Biochemist: A phenylalanine sits on a strand beside a helix at our site on the DUF3081 domain-containing protein from Brumimicrobium.

The target sequence is: MKQDSKKQTELLKSIENFIITSNLTFRVEDDKGDYLFYLTSKSGLPFTFDVCDGYVEFYGDKSHDLINYYDSDFIEKTLKMIQSYLE

The starting nanobody is: QVQLVESGGGSVQAGGSLRLSCAASGSILSLNAMGWFRQAPGKEREGVAALFIKFGSTYYADSVKGRFTVSLDNAKNTVYLQMNSLKPEDTALYYCAAEDNDYWISFSESYFQYWGQGTQVTVSA

Predicted structure:
């Protein structure tokens, strides 16, 4: 198993756990090993992010942000970014 | 389409253990989640533990963390709730519930479409 595969699996589980324990509703689409998440902010605005091979990419009006798995705290950074879109 | 049958409830002294079982009448891999809810006399029903099938994450209420474990046996089409270090406060009617494979995923009770009839757990001091 590739290093990024294990990191992606760990990240996906962490994201799911975070969303569920935050009492949120989400949708996820599997597209050839990428996972596109759909969420709604507290104000009702939708946002999405894509968990890819080796990085996470956010699509929203704040900025086009990318978090690389090689960052030592990529899971924490990803969860913080999700939190910033939920505000 | 999915029928849930609970078993394993009963009476036990504080500090004891019980294992609840929930057998499903179809493949549980086609569900978003399976979980356990409980209702004590005079209280609202609350979520206890759940397993989310897509990525395998688990949820536990703070009051049961470290004591309860939810697990799945694909071969038997059965979800378990192992309850250790039981306390009188755990006394309740326990329900197995399942969330169908819909586009939206949530632990909110309203997203769970299938429910068992409940199994009583009584913990005496």

How do they meet?

Structural biologist: All structures and binding outcomes here are computed, and none is measured. The binder's CDR2 lies against the helix around target Glu16 and Ile20, while CDR3 pairs with the strand at target Phe26. Numbering is sequential along each chain, not an antibody scheme. Every target residue we discuss is numbered below 40, and every binder residue above 50.

Biochemist: What do Ser57Asp and Phe107Tyr do in the first round?

Structural biologist: Ser57 in CDR2 hydrogen-bonds to Glu16 and touches Asn17; Phe107 in CDR3 grazes Ile20. The variant is predicted to bind far worse, with no reliable placement. Aspartate may repel the acidic Glu16.

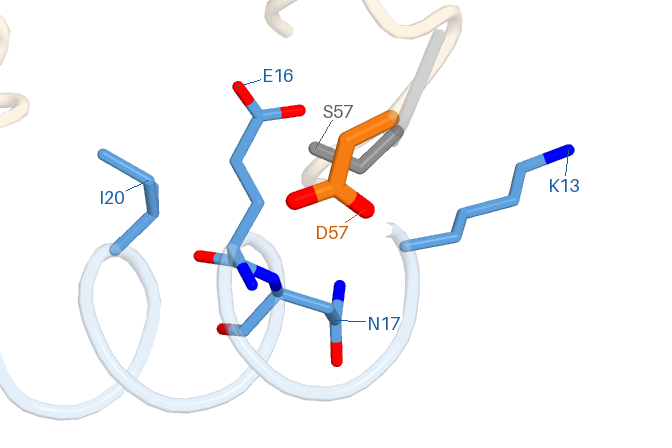
Ser57Asp is overlaid on the parent pose near target Glu16 and Asn17, with the old side chain gray, the new orange and target residues blue. Here and below, any dashes link polar atoms that lie close in one sampled model; only those that persist from model to model count as bonds in the text.

Biochemist: And Phe52Asn, Tyr103Asp and Ser106Met?

Structural biologist: Phe52 in CDR2 rests against Glu16 and Ile20; in CDR3, Tyr103 meets Arg27 and Ser106 meets Thr25. Predicted affinity is much lower, and the pose is uncertain. Removing two aromatic rings probably costs packing.

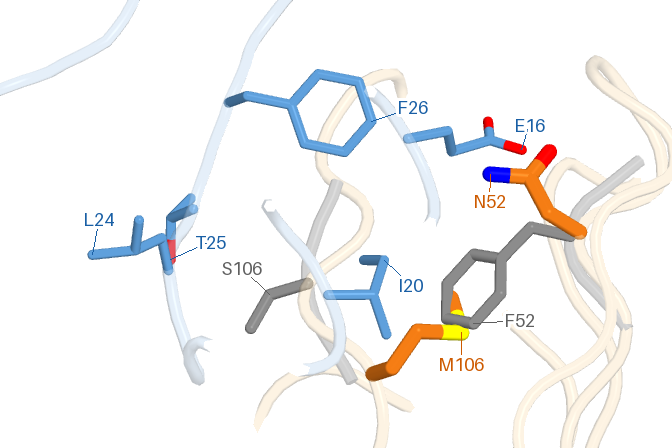
Ser106Met and Phe52Asn, overlaid on the parent pose near target Ile20 and Thr25.

Biochemist: What about Phe52Tyr, Ile105Ser and Phe107Ile?

Structural biologist: Both phenylalanines reach Ile20, while Ile105 in CDR3 lies against Phe26 and bonds to it backbone to backbone. This is predicted to bind far worse, without a dependable pose. Serine may be too small and polar to cover Phe26.

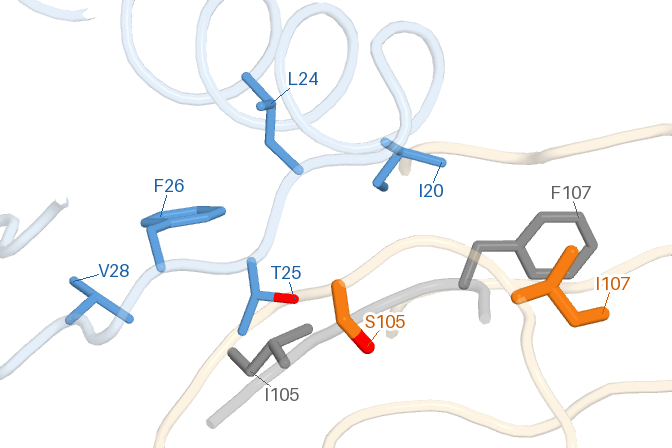
Ile105Ser and Phe107Ile near target Ile20 and Phe26.

Biochemist: Ser57Thr, Tyr59Ile and Ile105Glu?

Structural biologist: Ser57 bonds to Glu16, its CDR2 neighbor Tyr59 covers Ile20 and Thr21, and Ile105 meets Phe26. Predicted affinity is lower, and no clear pose emerges. A charge against Phe26 could be unfavorable, though the substitutions aren't separated.

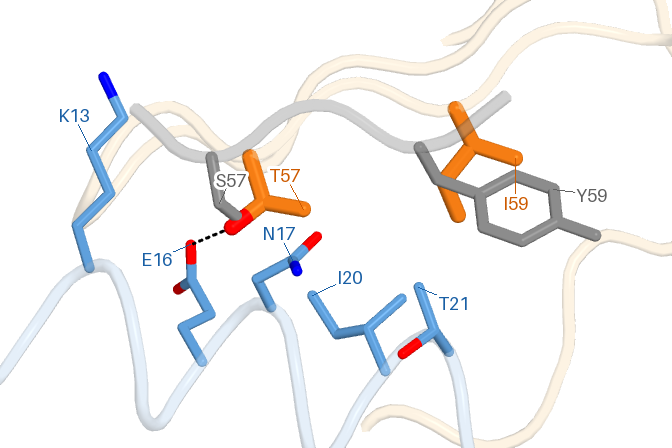
Ser57Thr and Tyr59Ile near target Glu16, Ile20 and Thr21.

Biochemist: How about Phe107Arg with Ser108Lys?

Structural biologist: Phe107 only brushes Ile20, and Ser108 has no consistent partner. The pair is predicted to bind far better, and this becomes the parent sequence. Arg107 bonds to the Ile20 backbone and lies against Ile20 and Asn23. Lys108 bonds to Thr25 and the Asn23 backbone. Elsewhere, Phe55 and Gly56 gain backbone hydrogen bonds to Glu16 and Ser106 bonds to Thr25, while Tyr59 leaves Thr21. Long, positive donors plausibly suit the carbonyls exposed where the helix ends, but neither substitution can be credited alone.

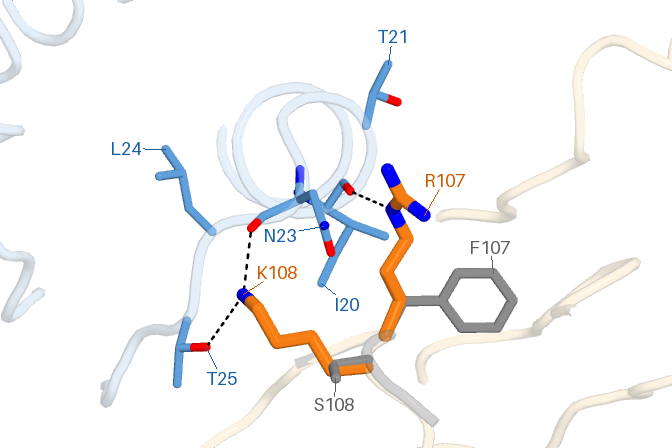
Phe107Arg and Ser108Lys near target Ile20, Asn23 and Thr25.

Biochemist: From that parent, what do Ile105His and Arg107Leu give?

Structural biologist: Ile105 pairs with Phe26, and Arg107 engages Ile20 and Asn23. Predicted affinity is much lower. His105 keeps the Phe26 contacts, but Leu107 merely touches Ile20, and the hydrogen bonds from Phe55, Gly56 and Ser106 disappear. Leucine's side chain cannot donate a hydrogen bond, which may loosen the wider interface.

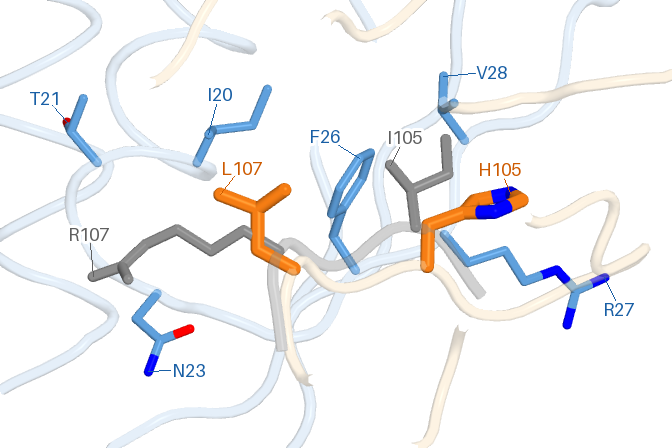
Ile105His and Arg107Leu near target Ile20, Asn23 and Phe26.

Biochemist: Phe52Met, Ile105Val and Ser106Asp?

Structural biologist: The original residues contact Ile20, Phe26 and Thr25, respectively. The variant is predicted to bind far worse and cannot be placed reliably. Aspartate may disrupt the serine's bond to Thr25, and methionine may cover Ile20 less well.

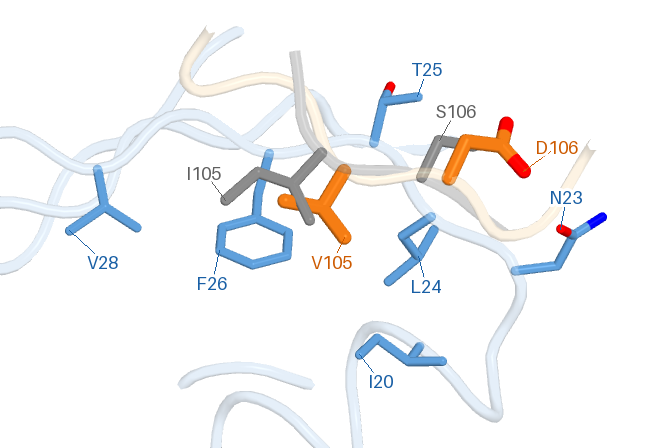
Ile105Val and Ser106Asp near target Thr25 and Phe26.

Biochemist: And Lys54Arg, Ser57Thr and Ile105Val?

Structural biologist: Lys54 in CDR2 touches Val28, Ser57 meets Glu16 and Asn17, and Ile105 pairs with Phe26. Predicted affinity is higher, so all three enter the parent sequence. Thr57 keeps the Glu16 bonds, adding contact with Ile20 and a bond to the Asn17 backbone. Val105 preserves the strand pairing, Arg54 only skims the target, and Phe55 now also reaches Lys13. Threonine's extra methyl may improve the fit against the helix, though its effect isn't isolated.

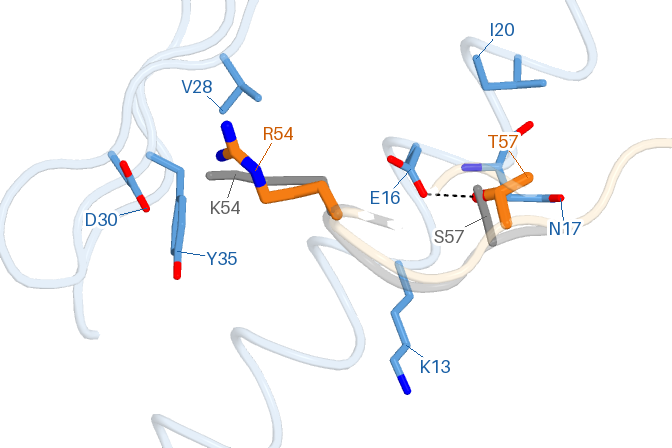
Ser57Thr and Lys54Arg near target Glu16, Asn17, Ile20 and Val28.

Biochemist: What happens with Val105Thr and Ser106Thr?

Structural biologist: Val105 sits against Phe26, and Ser106 bonds to Thr25. This round's variant is predicted to bind much worse. Both threonines retain those contacts, while Lys108 loses its Asn23 bond. That hardly explains so large a drop.

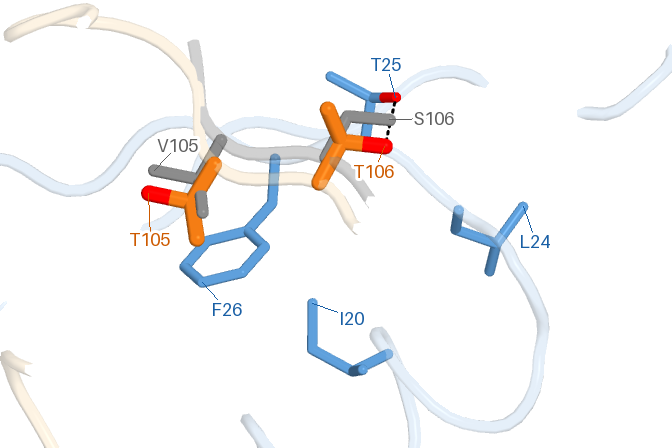
Ser106Thr and Val105Thr near target Thr25 and Phe26.

Biochemist: Tyr103Trp with Ser106Asn?

Structural biologist: Tyr103 leans on Arg27, and Ser106 on Thr25. Predicted affinity is far lower. Asn106 bonds to Thr25 and the Leu24 backbone, and Tyr111 gains a Thr25 bond. However, Trp103 has no steady contact, and Gly56 and Lys108 lose their hydrogen bonds. Those losses apparently outweigh the gains.

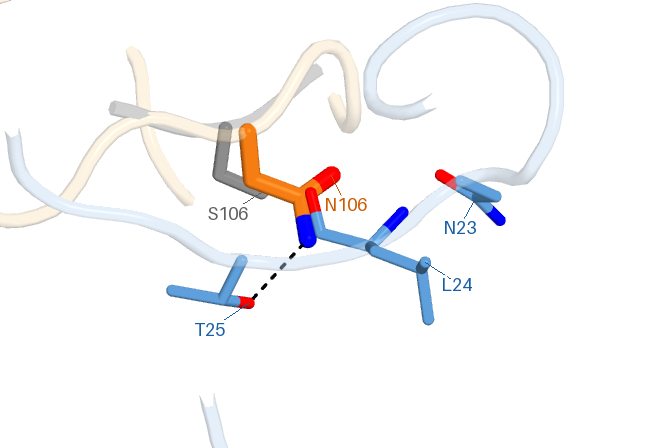
Ser106Asn near target Leu24 and Thr25.

Biochemist: What about Tyr103Thr, Arg107Phe and Tyr111Phe?

Structural biologist: Tyr103 meets Arg27, Arg107 bonds to Ile20, and Tyr111 in CDR3 touches Thr25. The combination is predicted to bind far worse. Thr103 and Phe111 keep their partners, but Phe107 scarcely reaches Ile20, Thr57 leaves it, and Lys108 loses its Asn23 bond. Losing arginine's hold on the helix end is a likely contributor.

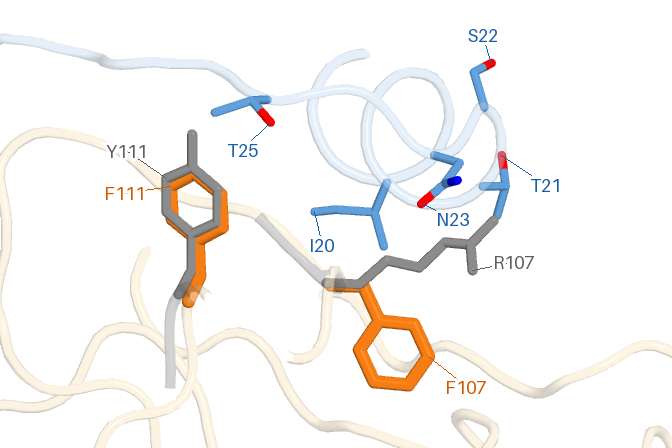
Arg107Phe and Tyr111Phe near target Ile20, Asn23 and Thr25.

Biochemist: Tyr103Arg and Val105Phe?

Structural biologist: Tyr103 and Val105 lie along the strand at Arg27 and Phe26. Predicted affinity comes out much lower. Arg103 gains a backbone bond with Val28, and Arg54 a salt bridge with Asp30, but Arg103 sits near the equally positive Arg27. Phe105 retains Phe26, while Phe55 leaves Phe37, and Ser106 and Lys108 each lose a bond. Repulsion and added bulk may shift the loops.

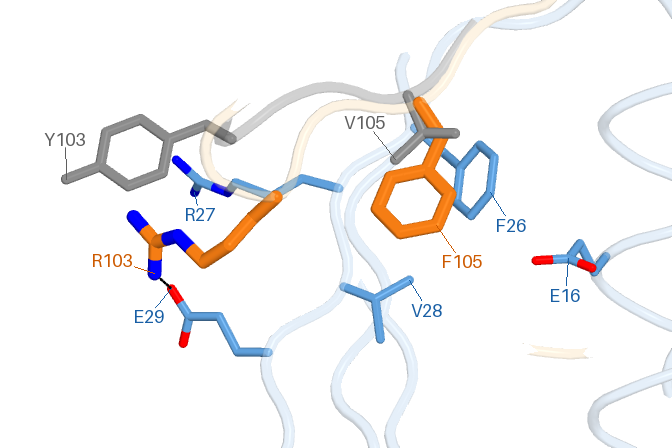
Val105Phe and Tyr103Arg near target Phe26, Arg27 and Val28.

Biochemist: How do Phe55Lys and Arg107Asn fare?

Structural biologist: Phe55 in CDR2 nestles among Leu12, Lys13, Glu16, Val28, Tyr35 and Phe37; Arg107 holds the helix end. The variant is predicted to bind far worse, with no trustworthy pose. Lysine probably suits that largely hydrophobic pocket poorly, and asparagine lacks arginine's reach.

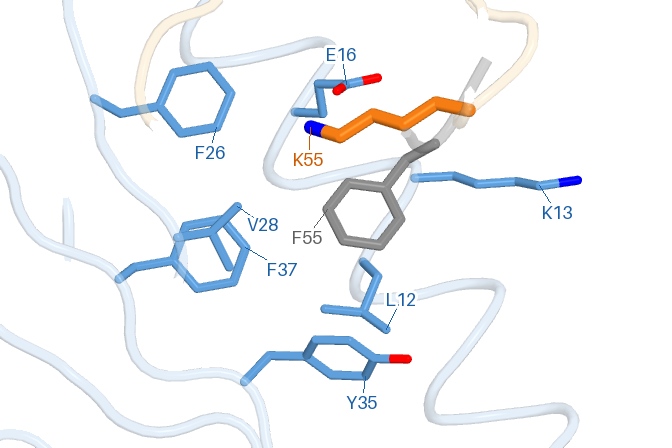
Phe55Lys, overlaid on the parent pose near target Leu12, Val28 and Phe37.

Biochemist: And Phe55Trp with Tyr111Arg?

Structural biologist: Phe55 fills that pocket, and Tyr111 rests on Thr25. Predicted affinity is far lower, and the placement is unresolved. Tryptophan may be too large, although Arg111 could also be responsible.

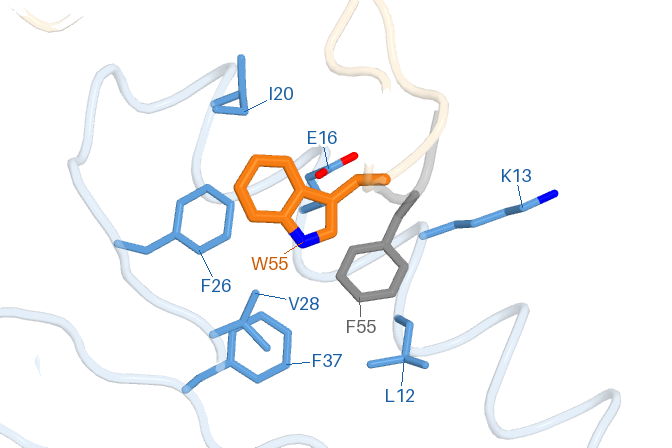
Phe55Trp, overlaid on the parent pose near target Leu12, Glu16 and Phe37.

Biochemist: Trp104Phe, Arg107Lys and Tyr111Asn?

Structural biologist: Trp104 in CDR3 spans Thr25, Phe26, Arg27 and Tyr38. Arg107 meets Ile20 and Asn23, and Tyr111 meets Thr25. This is predicted to bind much worse, without a convincing pose. Smaller side chains may leave the strand uncovered, and lysine may not reproduce arginine's bonding geometry.

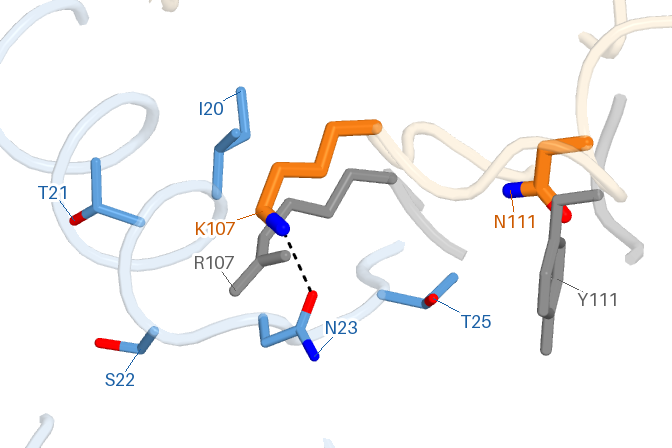
Arg107Lys and Tyr111Asn near target Ile20, Asn23 and Thr25.

Biochemist: What do Phe52Asp and Phe55Met do?

Structural biologist: Phe52 covers Ile20, and Phe55 occupies the pocket between helix and strands. Predicted affinity is much lower, and the pose is unreliable. Losing both rings while putting a charge beside Ile20 probably undermines hydrophobic packing.

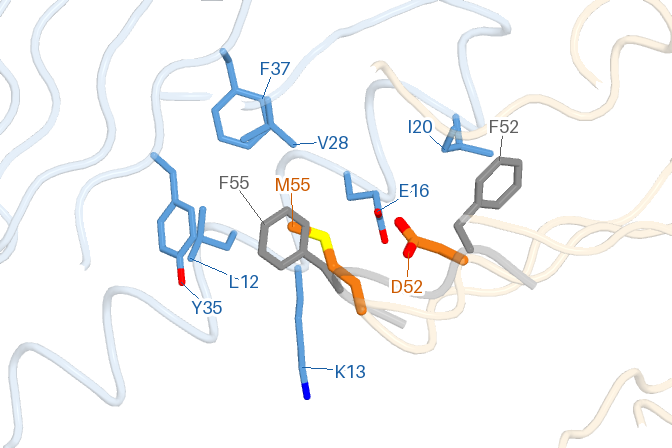
Phe55Met and Phe52Asp, overlaid on the parent pose near target Ile20, Val28 and Phe37.

Biochemist: Phe55Met with Tyr103Gln and Trp104Val?

Structural biologist: Phe55 sits in the pocket, while Tyr103 and Trp104 cover the strand around Arg27. The variant is predicted to bind far worse. Met55 touches only the helix, Val104 barely reaches the strand, and Gly56, Thr57 and Lys108 each lose a bond. Gln103 gains a backbone bond with Val28, which seemingly cannot replace the aromatic packing.

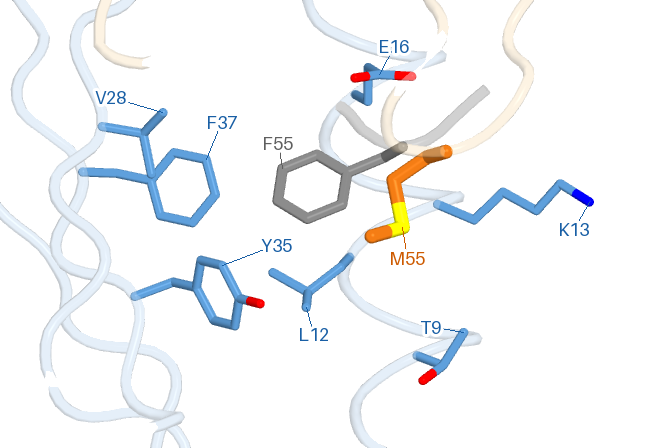
Phe55Met near target Leu12, Lys13, Glu16 and Phe37.

Biochemist: And Phe52Trp, Tyr103Leu and Arg107Tyr?

Structural biologist: Phe52 and Arg107 both contact Ile20, and Tyr103 contacts Arg27. Predicted affinity is far lower, with no settled pose. Bulky rings may crowd Ile20 while sacrificing arginine's hydrogen bond.

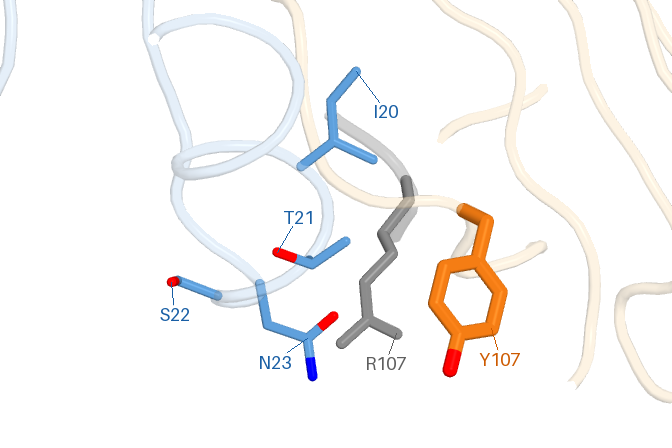
Arg107Tyr near target Ile20 and Asn23.

Biochemist: Which design stands best overall?

Structural biologist: The one carrying Lys54Arg, Ser57Thr, Ile105Val, Phe107Arg and Ser108Lys. It is predicted to bind far better than the start, with a confidently modelled interface.

Its sequence is: QVQLVESGGGSVQAGGSLRLSCAASGSILSLNAMGWFRQAPGKEREGVAALFIRFGTTYYADSVKGRFTVSLDNAKNTVYLQMNSLKPEDTALYYCAAEDNDYWVSRKESYFQYWGQGTQVTVSA

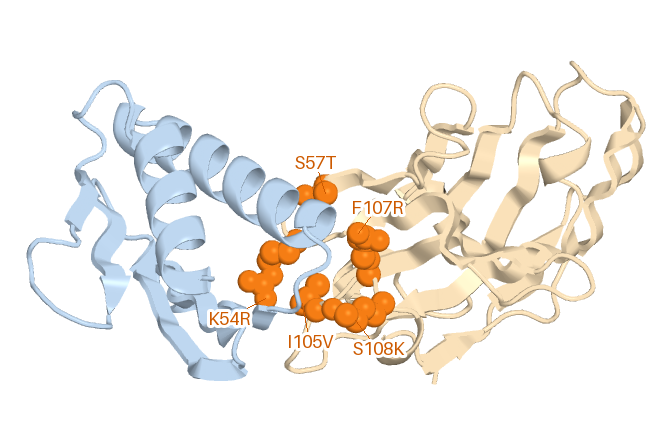
The whole final complex, with the target pale blue, the binder pale orange and side chains that differ from the start as orange spheres.

Biochemist: So what does this target want from a binder?

Structural biologist: In CDR2, the predictions favor Phe55 in the hydrophobic pocket, aromatic Phe52 and Tyr59 over target Ile20, and a small hydroxyl side chain, Thr57, beside target Glu16. In CDR3, they favor Tyr103, Trp104 and Tyr111 covering the strand, compact nonpolar Val105 against target Phe26, and small Ser106 bonding to target Thr25. Arg107 and Lys108 supply long, positive donors for the target backbone at Ile20 and Asn23.

Substitutions always come in groups here, so individual preferences remain inferences. With that caution, the predictions argue against acidic residues at binder positions 52, 57, 105 and 106, positive charge beside target Arg27, resizing Phe55 or Trp104, enlarging Ser106, and replacing Arg107.